Shaping a minibinder against ribosomal protein eL19

The starting design is a 91-residue minibinder that lays two helices against archaeal eL19, a protein of the large ribosomal subunit. Every structure and effect described here is predicted, and none comes from a binding measurement.

Target sequence: MDLQKRLGSQVLKCGVGRVRFDPSQLEEIKKAITRFDIQRLVSKGLIYKLQAQGISRSRAKQTASQKRKGRQKGQGSRKGKSTARLNPKTRWVKAVRAQRELLRNLREGGWIDNAGFKELYAKVKGGFFRSVNHIKIYIKEQDLVKGAAKAVKTDGK

Starting binder: SEEEKEEIIKELERIIAILRRLFRIVHRILAYLNKLEKETEKEMKTGKNKKELEKKLRKIDEIADILMEILKILYNALVETVEAKREVESQ

The predicted pose of the binder on its target:
Amino acid sequence: MDLQKRLGSQVLKCGVGRVRFDPSQLEEIKKAITRFDIQRLVSKGLIYKLQAQGISRSRAKQTASQKRKGRQKGQGSRKGKSTARLNPKTRWVKAVRAQRELLRNLREGGWIDNAGFKELYAKVKGGFFRSVNHIKIYIKEQDLVKGAAKAVKTDGK
Amino acid sequence: SEEEKEEIIKELERIIAILRRLFRIVHRILAYLNKLEKETEKEMKTGKNKKELEKKLRKIDEIADILMEILKILYNALVETVEAKREVESQ
């Protein structure tokens, strides 16, 4: 069952300890050896994750509550460990592709103009950002300040 | 009262400027850590001291995660300050 637990955690995007199997269908679950098989069983409801019922917003912010003993919330050791395990070239390629995809989506959605896209794309190519989250907070700060300046100008009416 | 309102707005603008300067400083430190990470990975290709260099990379990731948390704190502070400024301006 360790294989199925690991695959289930990947499909459900939760910790292995939260993955549950239907005890009446264990034989079918044991036959599942691929991610596709696990996804199918999840769709049927034979594999599911426990809902951590509690103060959902506080619990959502406290990723440590998932593991309870993890306390690796925000420490980033989990984040660093998963990225540090990949081949350095593969890790950079994945990070760059994710960042470029984000920038394309933001331009298509009208969140950044062509000039902003060009600047950010060059920064991605140069390795300025560590992650998609780094880009997001960089852009959010820029937009927040721009919004404040626009509010002052319209207030002059 | 309008003089008092204008002074509050100016003070909030000073706070915004300080927070933005802190943002730029943290971004520069993160960029330096990215450079250091690349240099360490290049050194690892020589095959010497691989375990020590992996330990150094883990430390870099830990520091970068702390700095990312600081950016989130700075962003939240900036949001509160900008909202306070907008509220005073709307009075």

At one end of the interface, the binder's E37, E41 and D61 form salt bridges with the target's R91 or R130, and its N34 hydrogen-bonds to the target loop containing F128. Farther along, both binder helices rest on the target helix that carries H134, I137, E141 and L144. Each round makes several swaps together in the best design so far, and swaps always refer to binder residues.

How does R20V+K38H+Y75R+V82L alter the way the binder recognises the target? R20 pairs with target E141 and touches V145, K38 lies against target W92, Y75 covers target I137, K140 and E141, and V82 meets target L144. Predicted recognition worsens. The variant has no reliable placement, so its contacts cannot be read. An arginine beside target K140 may bring repulsion, but any of the swaps could be responsible.

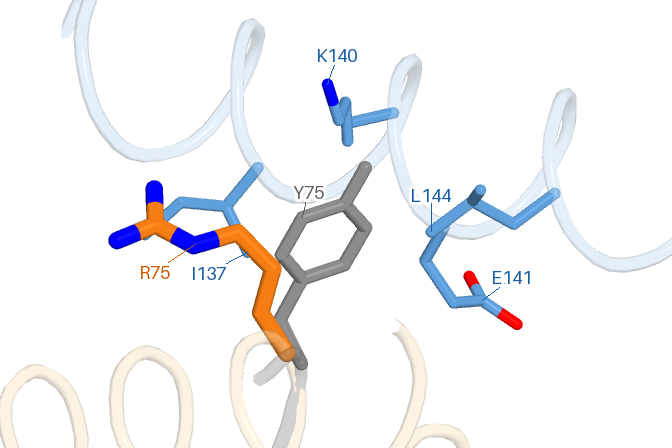
Y75R beside target I137, K140, E141 and L144, with the old side chain gray, the new one orange and target residues blue. Here and below, any dashes link polar atoms that lie close in one sampled model; a bond that most other predictions lack is treated as absent in the text.

Suppose someone swaps in R20P+D61L+V82L+R86K. Would that be an upgrade for predicted binding? R20 and D61 form salt bridges with target E141 and R130, V82 touches target L144, and R86 skims the same target helix. No, the prediction is more of a wash, and the starting design stays. The binder shifts and loses both bridges, while L82 reaches target A148 and H27 gains a hydrogen bond to target E141. These gains may offset the losses.

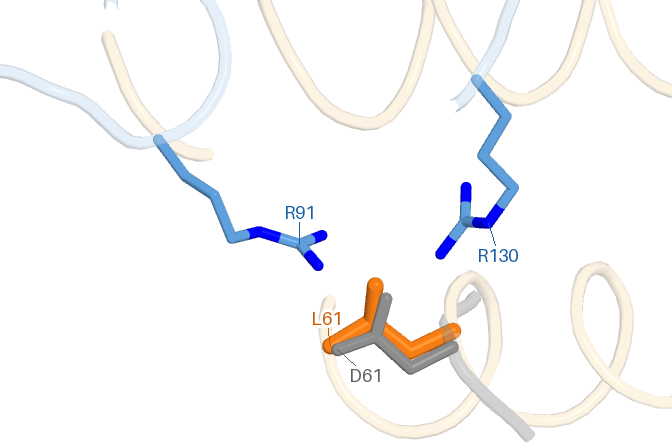
D61L with target R91 and R130.

Is I60H+A64G+D65S+L71G expected to reduce binding? A64 rests on target R130, which I60 only grazes, L71 sits on target I137, and D65 has no consistent partner. Yes, predicted binding falls sharply, and no trustworthy arrangement emerges. Glycine removes side-chain packing and tends to loosen helices, so two of them could weaken both the interface and the helix presenting it.

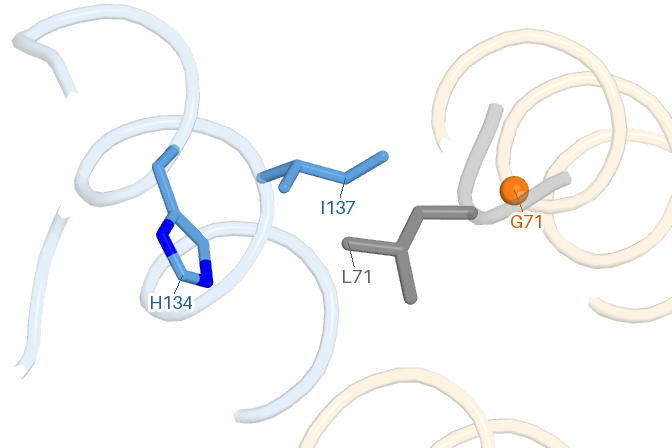
L71G with target H134 and I137.

True or false: R20N+H27S+L30T+E37Q would outperform the best design so far. R20 pairs with target E141, H27 hydrogen-bonds to target H134 and touches Y138, L30 also meets target H134, and E37 bridges target R91 and R130. False, it is predicted to underperform badly, with no dependable position on the target. Removing two charges and shortening two central side chains probably strips away too much at once.

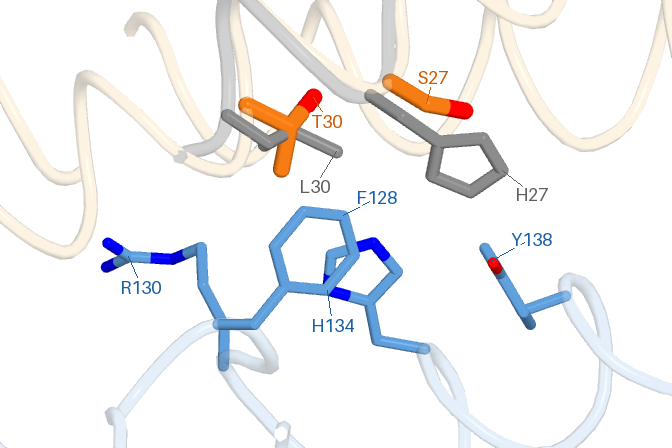
H27S+L30T with target F128, R130, H134 and Y138.

How does I66R+Y75L change recognition? I66 makes no lasting target contact, while Y75 lies across target I137, K140 and E141. Predicted recognition improves greatly, and both swaps are carried forward. R66 remains off the interface, and L75 keeps target I137 and K140. H27 gains a hydrogen bond to target E141, N34 adds one to the backbone of target F129, and L78 reaches target E141, although R20 loses its salt bridge and K72 leaves target I137. The smaller leucine plausibly lets the helices settle better, but an indirect contribution from R66 cannot be excluded.

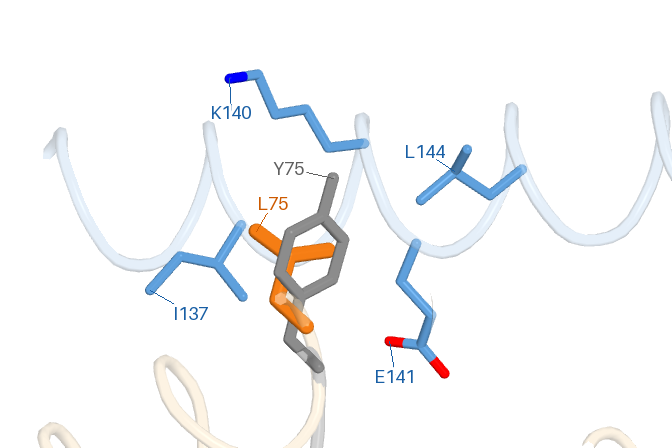
Y75L with target I137, K140, E141 and L144.

Would swapping in L22Q+K45G be an upgrade? Neither L22 nor K45 has a regular partner on the target. No, predicted binding is about level, and the swaps are not kept. The new residues also stay clear of the target, which probably explains the tolerance.

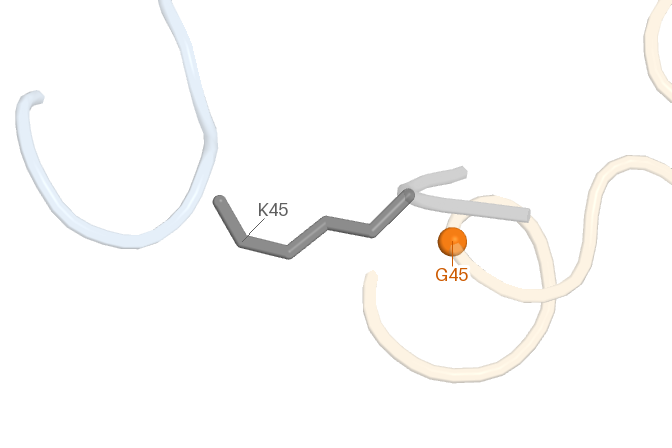
K45G, with no target residue near enough to draw.

Does F23E+E37Y+E41V+R86M reduce modelled binding? F23 leans on target E141, E37 bridges target R85 and R130, E41 bridges target R85 and touches P88, and R86 brushes target G147. Yes, the predicted loss is large, and the binder's placement becomes uncertain. The likely trouble is electrostatic: two acids vanish from beside the target's arginines, and a new one appears next to its E141.

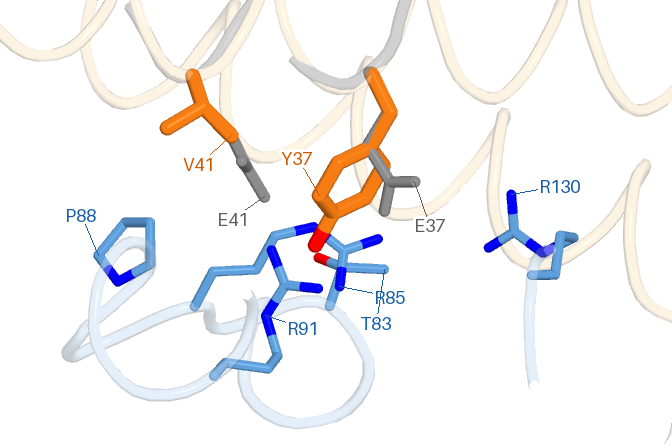
E37Y+E41V with target T83, R85, P88, R91 and R130.

True or false: H27V+K38I+M68N+K85V is predicted to bind better than the best design so far. H27 nestles against target F128 and Y138 and hydrogen-bonds to H134 and E141. K38 grazes target W92 and G127, M68 covers target H134, and K85 hydrogen-bonds to the backbone of target A148. False, it is predicted to do far worse, with no convincing fit. Valine cannot supply histidine's hydrogen bonds, and asparagine offers less nonpolar surface than methionine, so both are suspects.

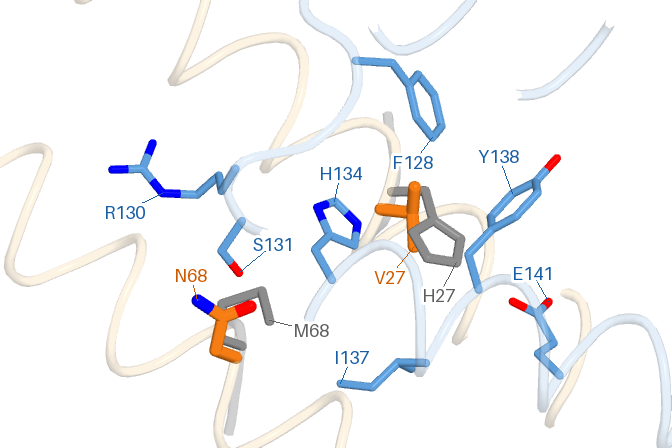
H27V+M68N with target F128, R130, H134, I137, Y138 and E141.

What does H27A+L57E do to recognition? H27 both packs and hydrogen-bonds at the centre of the site, while L57 only brushes target R85. Predicted recognition worsens greatly. A27 makes just glancing contact with target F128 and H134, the binder shifts, and L71 and L78 lose target I137 and E141 respectively. E57 does form a salt bridge with target R91, but that apparently cannot make up for the missing histidine ring.

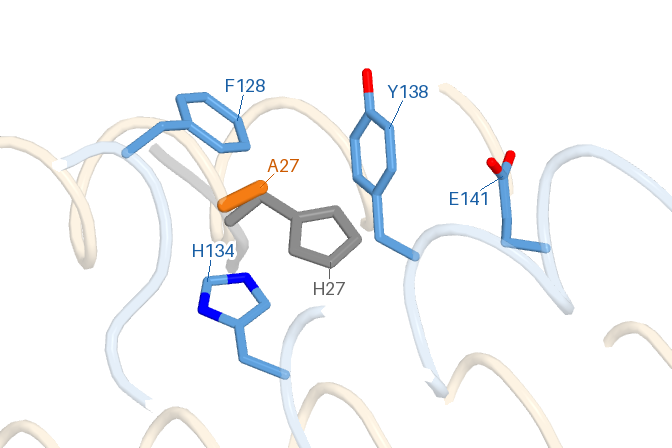
H27A with target F128, H134, Y138 and E141.

Suppose E37K+R58A goes in. Is that an upgrade? E37 pairs with target R85 and R130, and R58 skims target G80, S82 and T83. No, it is a steep predicted downgrade. The binder sits differently altogether, with K37 against the distant target V152 and A58 out of contact. A positive charge facing those arginines probably drives it from its original seat.

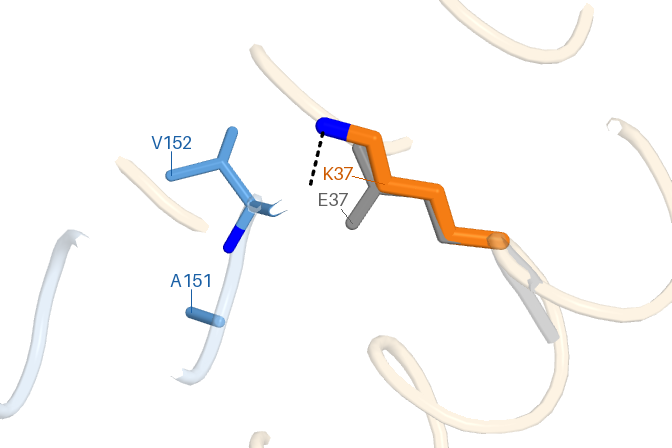
E37K with target A151 and V152.

Is L30Y+L75Q expected to reduce binding? L30 rests on target H134, and L75 on target I137 and K140. Yes, predicted binding drops heavily, and no reliable complex results. Tyrosine may crowd position 30, while polar glutamine may be a poor partner for target I137. Their effects cannot be separated here.

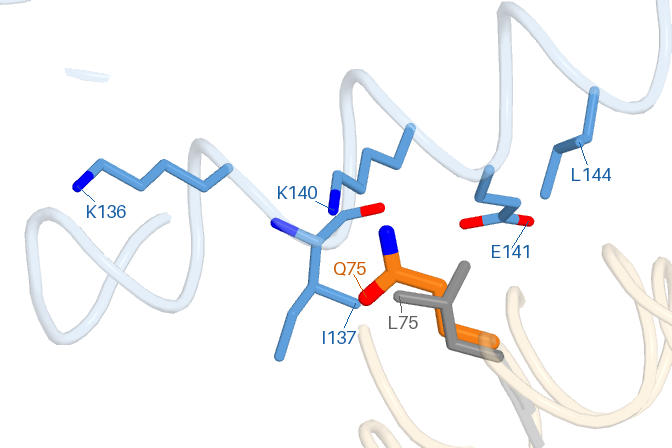
L75Q with target K136, I137, K140, E141 and L144.

True or false: F23Y+E37P+E41W+L57F would beat the best design so far. F23 touches target E141, E37 and E41 pair with target arginines, and L57 grazes target R85. False, it is predicted to fall far behind. The binder shifts, with Y23 hydrogen-bonding to the backbone of target I137, P37 and W41 resting on target P88, and F57 out of contact. R20 regains its bridge to target E141, but both acids' bridges are gone, as are the hydrogen bonds from H27 to target E141 and N34 to target R130. The new packing seems a poor substitute, and proline may also distort the helix.

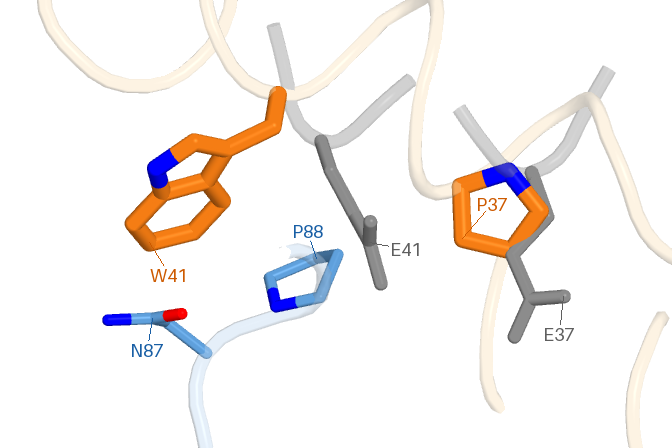
E37P+E41W with target N87 and P88.

How does I29K+L30V+K85L+E89V affect recognition? L30 touches target H134, K85 hydrogen-bonds to the backbone of target A148, and I29 and E89 have no steady partners. Predicted recognition improves, and all four swaps are carried forward. K29 stays off the target, while V30 touches target R130 as well as H134. L85 lies on target A148 and V152, V89 meets target D155, and E13 reaches target V152. Longer nonpolar coverage of the target helix is a plausible reason, though no swap earns the credit alone.

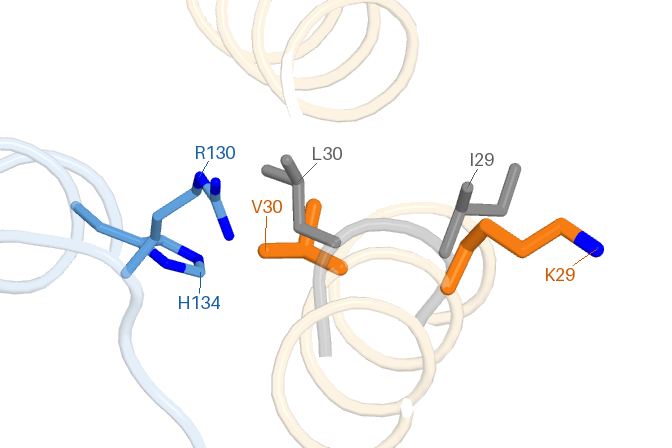
L30V+I29K with target R130 and H134.

Would K38F+M68I be an upgrade for computed binding? K38 lies along target W92, and M68 against target H134. No, it is predicted to make little difference and is not kept. Both replacements hold the same partners, and K72 returns to target I137. These contacts seem to depend more on nonpolar surface than on an exact side chain.

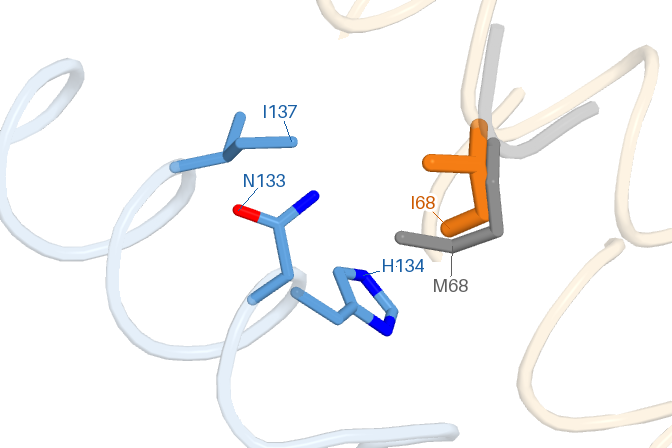
M68I with target N133, H134 and I137.

Does I9Q+R20D+K50E+L71K reduce modelled binding? I9, R20 and L71 touch target V152, V145 and I137 respectively, while K50 has no fixed partner. Yes, a large reduction is predicted, and the binder finds no clear seat. Polar or charged groups now face nonpolar target residues, and D20 may also repel target E141.

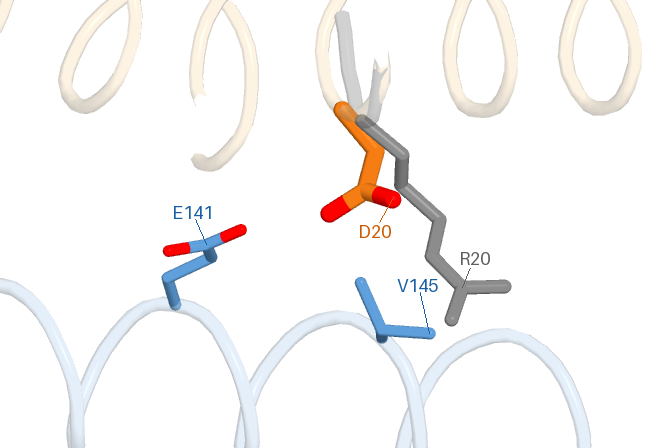
R20D with target E141 and V145.

True or false: R20F+L78M would outperform the best design so far. R20 rests on target V145, and L78 on target E141 and L144. False, it is predicted to underperform. F20 touches both target E141 and V145, while M78 keeps only target L144. Leucine may fit its spot more snugly, but these modest contact changes do not clearly explain the decline.

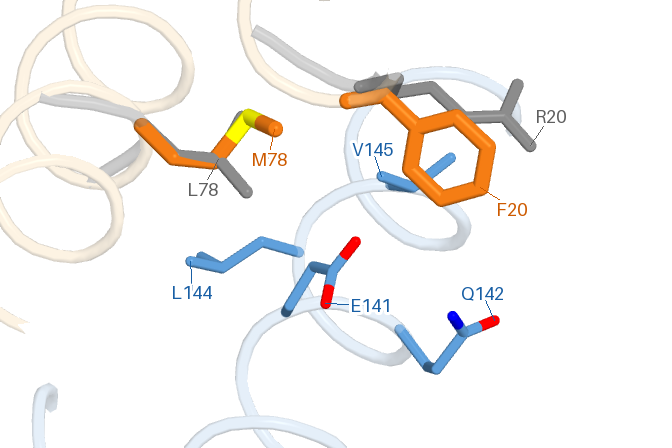
L78M+R20F with target E141, Q142, L144 and V145.

How does K50P+A64V alter recognition? K50 makes no sustained contact, and A64 sits against target R130. Predicted recognition is essentially unchanged, so neither swap is kept. P50 stays off the target, and V64 touches target R130 while V30 loses it, perhaps trading one contact for another.

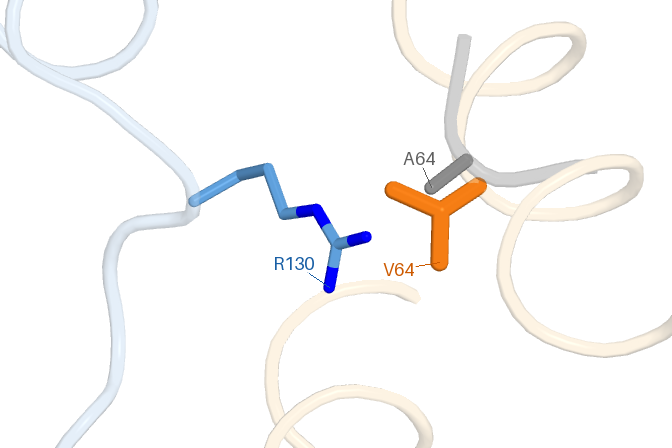
A64V with target R130.

The best design overall carries I29K+L30V+I66R+Y75L+K85L+E89V, and its predicted binding is far better than the starting design's, with a confidently modelled interface.

Final binder: SEEEKEEIIKELERIIAILRRLFRIVHRKVAYLNKLEKETEKEMKTGKNKKELEKKLRKIDEIADRLMEILKILLNALVETVEALREVVSQ

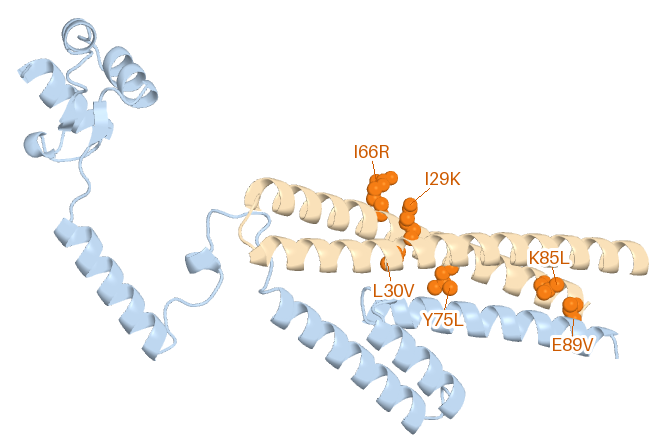
The whole final complex, with the target pale blue, the binder pale orange and side chains that differ from the start as orange spheres.

For this target, the predictions favor acids at binder positions 37 and 41, facing target R85, R91 and R130. At the centre they favor histidine at 27, which combines ring packing with hydrogen bonds to target H134 and E141. Every variant replacing E37 or H27 fares far worse, though always alongside other swaps. N34 bonds to the target loop from G127 to R130 and is never varied. The salt bridges from R20 and D61 appear more dispensable.

Elsewhere the predictions favor nonpolar side chains of moderate size: valine at binder position 30 and methionine or isoleucine at 68 against target H134, leucines at 71, 75 and 78 along target I137 to L144, and leucine at 85 with valine at 89 extending the contact toward target V152 and D155. They argue against a positive charge at 37, a small side chain at 27, acids at 20 or 23 near target E141, and glycine or polar residues where the binder covers target I137.